An arginine projects from a helix of the target, a sulfurtransferase from unclassified Enterobacteriaceae, beside a patch of methionine and leucine side chains. A helical minibinder of 89 residues lies across this site. All structures here are computed, and each change in binding is a prediction rather than a measurement.

Target sequence: MYNKKSQNFFWNKKLAEKIALKEGIILTLDHWEIIYLLRMLYKKFNTIPNVRMLILSLKKKHGNLKGNSTHIFNLFPKGPIQQASKIAGLPKSNICL

Starting binder: HSDSELAEKVEMLINHMRQFAEFILDVPVDEESFGLILFDYREFRRAYKKVKKQIPGDEAGRERLKAAREVLDKNAREYRERYAEALAQ

Folding the sequences together gives this model.
Amino acid sequence: MYNKKSQNFFWNKKLAEKIALKEGIILTLDHWEIIYLLRMLYKKFNTIPNVRMLILSLKKKHGNLKGNSTHIFNLFPKGPIQQASKIAGLPKSNICL
Amino acid sequence: HSDSELAEKVEMLINHMRQFAEFILDVPVDEESFGLILFDYREFRRAYKKVKKQIPGDEAGRERLKAAREVLDKNAREYRERYAEALAQ
Repeated sequence: MYNKKSQNFFWNKKLAEKIALKEGIILTLDHWEIIYLLRMLYKKFNTIPNVRMLILSLKKKHGNLKGNSTHIFNLFPKGPIQQASKIAGLPKSNICL
Repeated sequence: HSDSELAEKVEMLINHMRQFAEFILDVPVDEESFGLILFDYREFRRAYKKVKKQIPGDEAGRERLKAAREVLDKNAREYRERYAEALAQ
């Protein structure tokens, strides 16, 4: 029964906050917007966007005030895709070309 | 590359091209968005050519790649046209 690849099915907000804390991040509403967006995109397309596609998706959904590199890197300083996908419980290997 | 690795690469590229083509449909027209879209469009075209060369005998896979690339080309062209119209104002 044990399946490490199925741990994404076992993800919840408590686990995400634990992972974020290890990354030095206290999750705010702005963080959650990006985390849920990544999970939605992964569920729909079985892929994790690159940072450019994340910016474009945020511009589309939340406008230019949030959809820009400064906003995203302020939230995830060590790398928006790297940190946010880890906190979202997504596999690292599905990053876009 | 193994056949299963290559099949995964083809499917991944198809999905990524379709995802990108969908994302740009409603992206606001501005200089930053245009630059981001153009950069990734060029990267997807490069990847398309590279992956297509790796499957010369896979007619179904090549046709599926072509279909995804055609949607990508169409949507990218439409964005560039909207951007050009915005600059003319």

The binder's second helix meets that arginine, R52, and its first helix covers target F45, T47 and M53. Each variant is compared with the reference, the best design so far.

## E32D+D40L

With E32D+D40L, predicted binding is much weaker. In the binder's second helix, E32 forms a salt bridge with target K59, while D40 pairs with target R52 and hydrogen-bonds to N50. The variant has no reliable pose. Shortening one acid and removing the other probably undermines these pairings, though their shares cannot be separated.

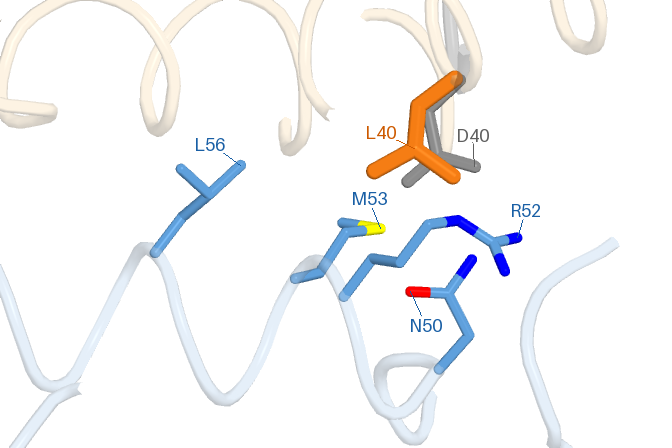
D40L laid onto the earlier pose near target N50 and R52, with the old side chain gray, the new one orange and target residues blue. These views use one predicted model apiece and draw its polar contacts as dashes; only those that persist from model to model count as bonds in the text.

## P28I+D30S

The variant P28I+D30S ranks lower. In the binder's loop, P28 rests against target K59 and D30 grazes target N64. The new complex cannot be placed with confidence, so contacts offer no explanation.

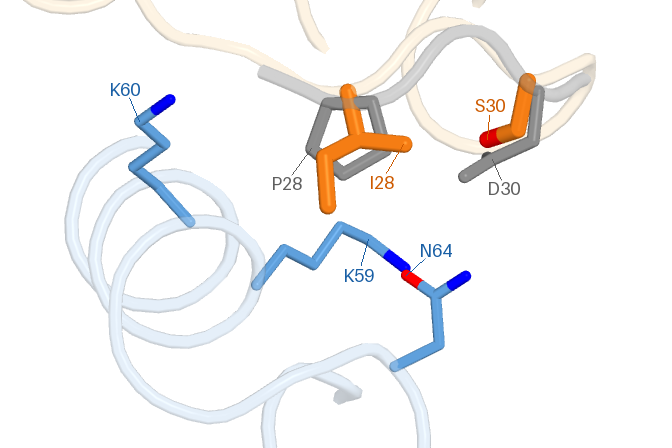
P28I and D30S near target K59, K60 and N64.

## P28H+S33I

Predicted binding falls sharply with P28H+S33I. Binder S33, in the second helix, only brushes target L56 and K59. A branched isoleucine might crowd that spot, but the pose is uncertain and the loop histidine could also be responsible.

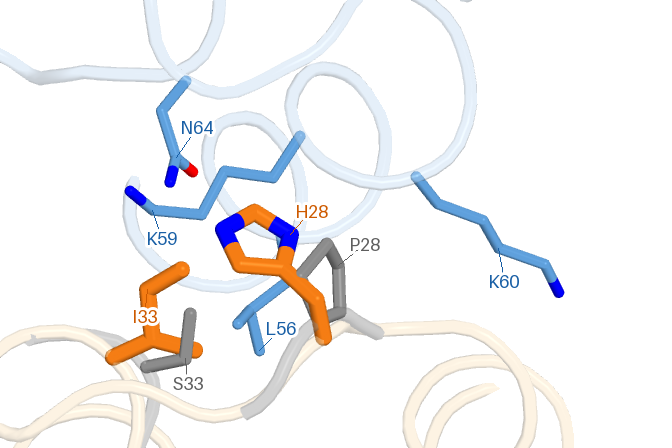
S33I and P28H laid onto the earlier pose near target L56, K59 and K60.

## H16Q

H16Q improves predicted binding and becomes the reference. The histidine, in the binder's first helix, touches and hydrogen-bonds to target T47. Glutamine still touches T47, reaches target I95 and hydrogen-bonds to S93 instead. Its flexible amide seems suited to spanning these loop segments.

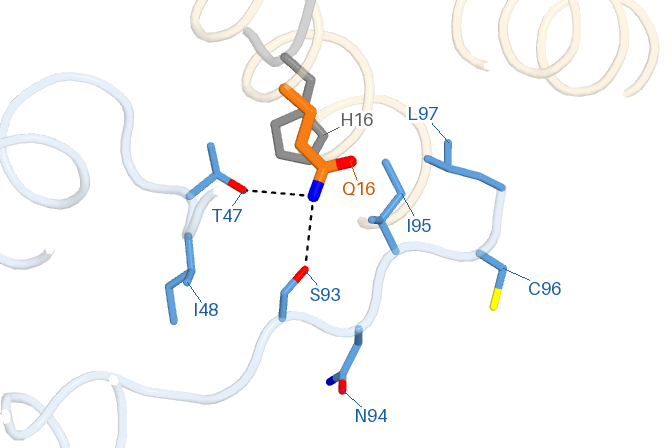
H16Q among target T47, S93 and I95.

## V27A

V27A ranks higher and is carried forward. Valine in the binder's loop leans on target L56, whereas alanine has no lasting contact. Elsewhere, binder Q19 reaches target M53 and binder D26 gains a salt bridge to target K60, although a backbone hydrogen bond between binder E22 and K60 disappears. The smaller residue may let its neighbours settle more favorably.

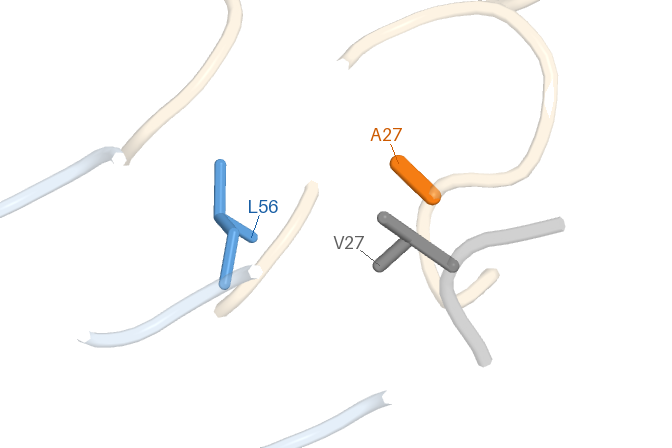
V27A beside target L56.

## F39Y+F44I

For F39Y+F44I, predicted binding is reduced. Both positions lie in the binder's second helix. Tyrosine lies against target R52 as phenylalanine does, but I44 keeps only target L97 and gives up M53. Binder M12 and Q19 also lose target I95 and M53, respectively. Thinner coverage of the methionine is a plausible cause, though neither replacement is tested alone.

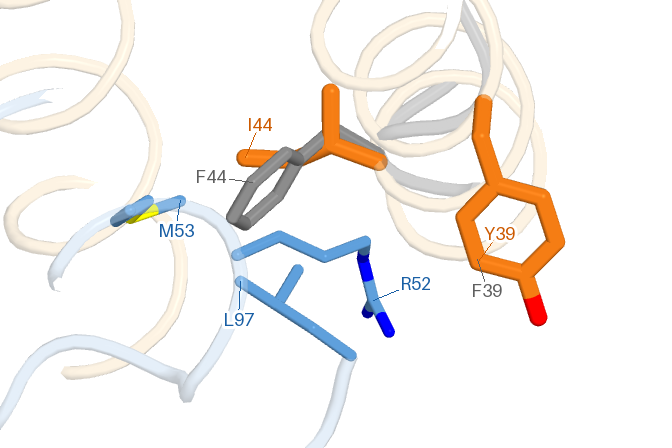
F44I and F39Y with target R52, M53 and L97.

## L13Y+E32Q

L13Y+E32Q gives weaker predicted binding. In the binder's first helix, L13 has no persistent contact in this reference, and tyrosine merely skims target L97. Q32 trades the salt bridge with target K59 for a hydrogen bond. Binder D30 now pairs with that lysine, perhaps an inadequate substitute, although the tyrosine may also carry a cost.

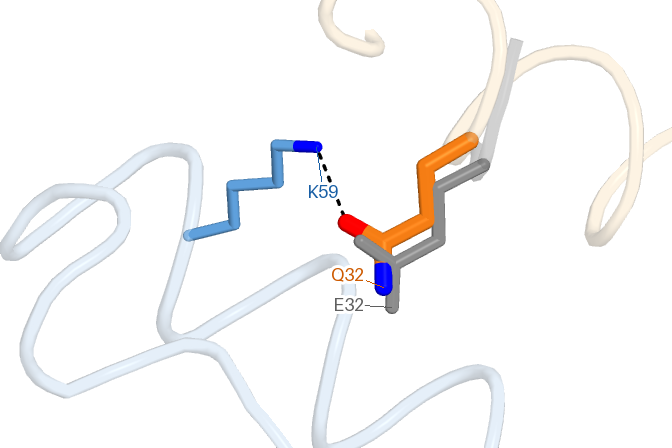
E32Q beside target K59.

## Q19A+P28T

With Q19A+P28T, predicted binding is essentially unchanged, and the reference stays. Binder Q19 touches target F45, T47, P49 and M53 and hydrogen-bonds to the T47 backbone; alanine retains only F45. T28 meets target K59 and K60 more lightly than proline, and binder M12 and N15 lose target I95 and T47, respectively. The contacts do not explain why these losses cost so little.

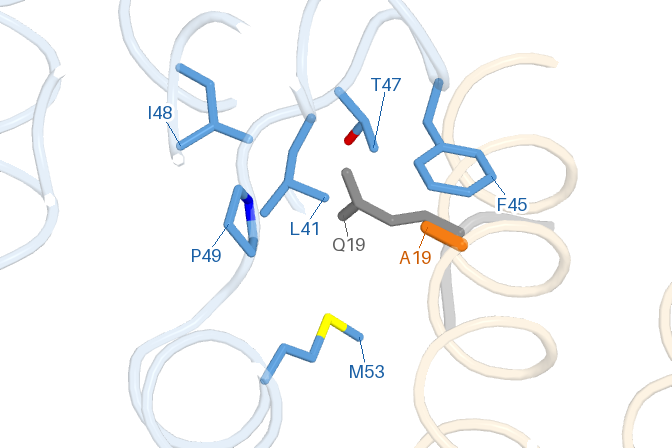
Q19A near target F45, T47, P49 and M53.

## F23W

F23W ranks far lower. The phenylalanine, in the binder's first helix, sits against target L41, P49 and M53. Tryptophan loses P49 but hydrogen-bonds to target S57, and binder Q16 gains target C96. Meanwhile, binder Q19 loses its bond to the target T47 backbone, and binder M12 and P28 leave target I95 and K59. The larger ring appears to unsettle the whole interface.

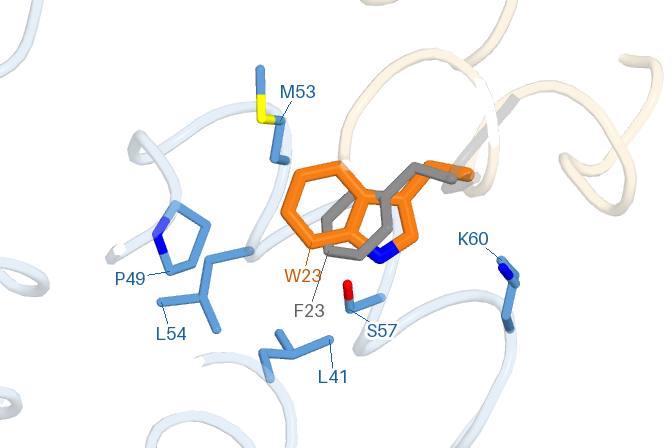
F23W among target L41, P49, M53 and S57.

## Q16L

Predicted binding is weaker with Q16L. Leucine keeps target T47 but exchanges I95 for L97; binder F23 gains target S57, and binder M12 loses target N94. Since glutamine outranks both histidine and leucine, this position seems to favor a side chain that is both polar and flexible.

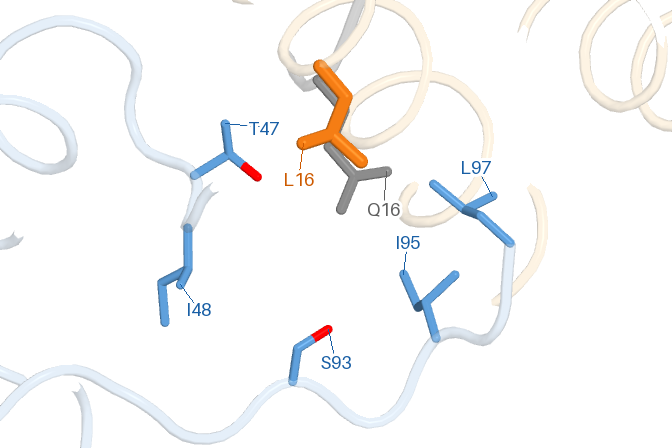
Q16L near target T47, I95 and L97.

## S33D

S33D greatly reduces predicted binding. Unlike the lightly touching serine, aspartate forms a salt bridge with target K59. However, binder E32 loses its own bridge to that lysine, and binder P28 shifts from K59 to target L56. The new acid apparently competes for a partner already engaged, while placing charge beside a leucine.

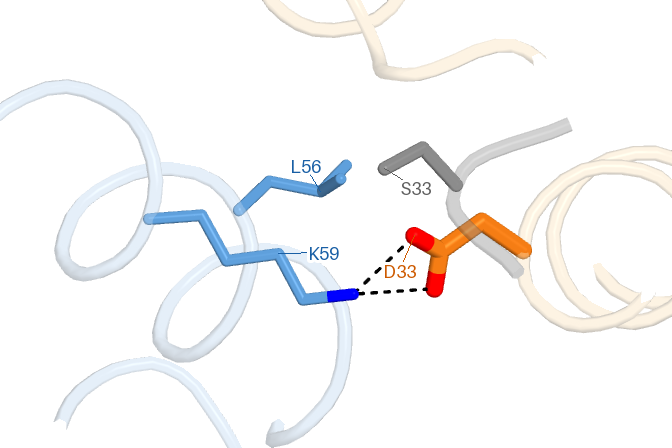
S33D beside target L56 and K59.

## M12Y

M12Y makes predicted binding stronger and joins the reference. Methionine in the binder's first helix touches target N94 and I95, whereas tyrosine covers I95 and L97. Binder K9 now reaches the same pair and binder Q16 hydrogen-bonds to target T47, though binder Q19 loses target M53. A broad ring probably suits the target's hydrophobic tail.

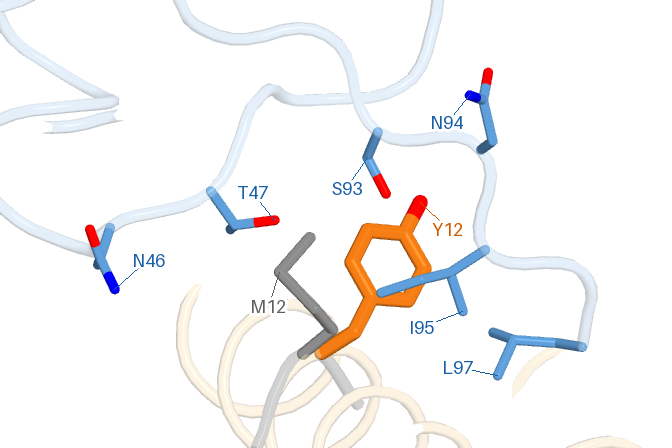
M12Y with target N94, I95 and L97.

## A21I+E22F

The pair A21I+E22F ranks higher and is retained. Position 21 of the binder's first helix makes no sustained target contact with either side chain. F22 gives up glutamate's salt bridge to target K44, keeps F45 and adds L41. Binder F23 and P28 also gain target S57 and K60, respectively. Hydrophobic contact may be worth more here than the ion pair, but an indirect contribution from I21 cannot be excluded.

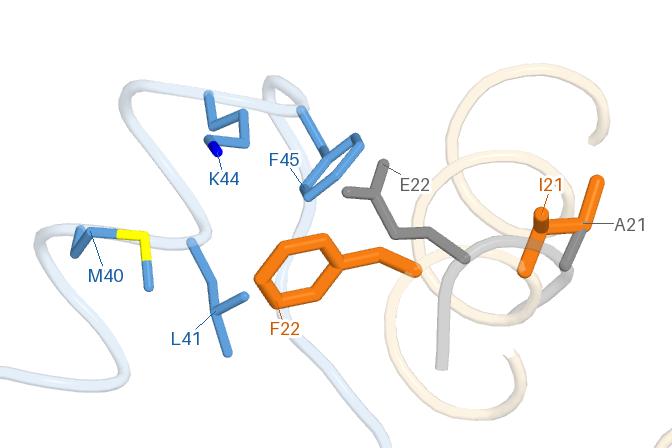
E22F and A21I near target L41, K44 and F45.

## L36R

Predicted binding is far weaker for L36R. The leucine, in the binder's second helix, nestles against target R52, I55 and L56. No dependable pose emerges for the variant. Arginine would presumably bring positive charge into a hydrophobic patch, next to another arginine.

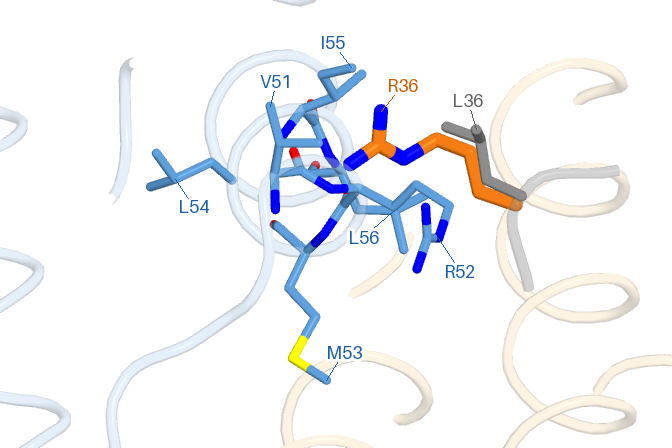
L36R laid onto the earlier pose near target R52, I55 and L56.

## R18E

R18E leaves predicted binding about the same and is not kept. Both side chains touch target F45 from the binder's first helix, suggesting that charge matters little here.

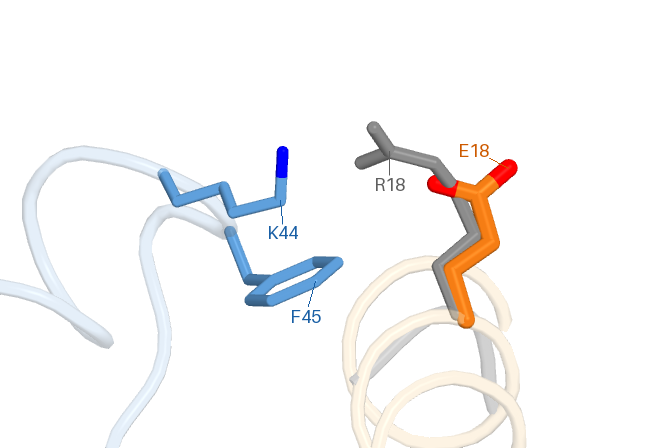
R18E near target K44 and F45.

## K50R

K50R ranks level with the reference, which stands. Lysine in the binder's second helix lies against target L97, while arginine hydrogen-bonds to its backbone. The two interactions seem roughly interchangeable.

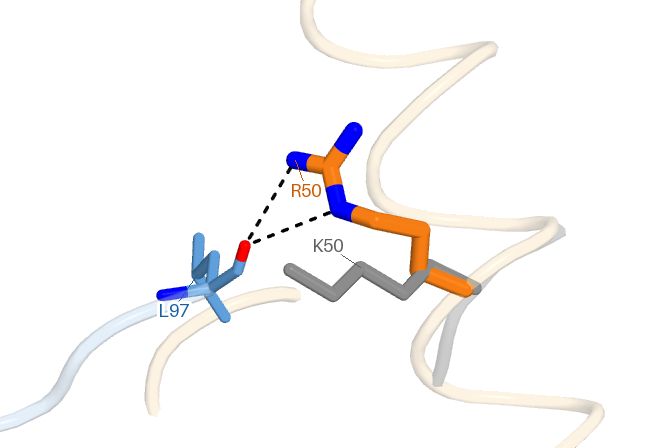
K50R beside target L97.

## P28Q

P28Q brings no clear change in predicted binding and is set aside. Glutamine preserves proline's contacts with target K59 and K60 and adds a hydrogen bond to the K60 backbone. Proline is thus apparently dispensable, and the extra bond may merely offset greater loop flexibility.

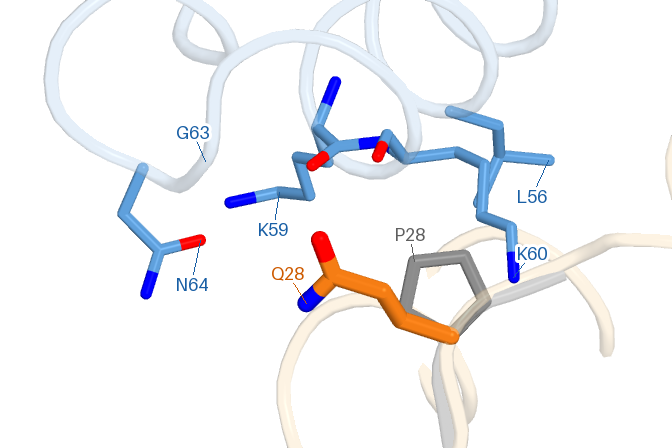
P28Q near target K59 and K60.

## What the target favors

The best design carries M12Y+H16Q+A21I+E22F+V27A. It ranks far above the starting binder, and its interface is modelled with confidence.

Final binder: HSDSELAEKVEYLINQMRQFIFFILDAPVDEESFGLILFDYREFRRAYKKVKKQIPGDEAGRERLKAAREVLDKNAREYRERYAEALAQ

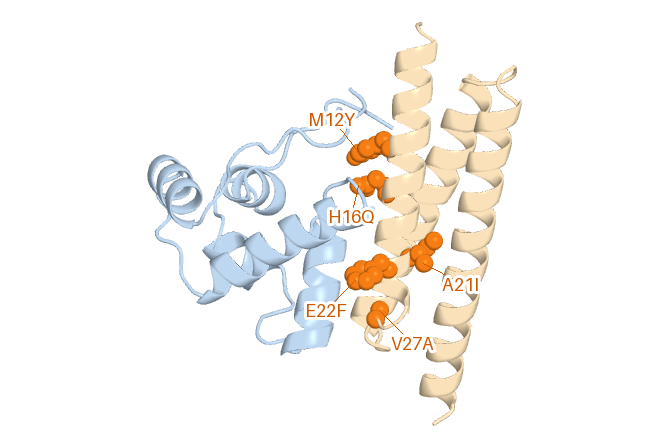
The final complex, with the target pale blue, the binder pale orange and side chains that differ from the start as orange spheres.

The predictions favor a hydrophobic centre, with binder F20, F23 and F44 against target M53, and binder L36 and I37 against target L56. Aromatic rings extend it: Y12 over target I95 and L97 and, judging from a paired replacement, F22 over target L41 and F45. Binder position 16 is best served by glutamine near target T47, and position 27 does better with alanine than valine.

Binder D40 and E32 appear worth keeping as partners for target R52 and K59, although each is replaced only in combination. Binder positions 18, 28 and 50 tolerate some variation. The predictions argue against tryptophan at 23, arginine at 36 and a competing acid at 33, and suggest that a new hydrogen bond or salt bridge is a poor trade when it disrupts the contacts around it.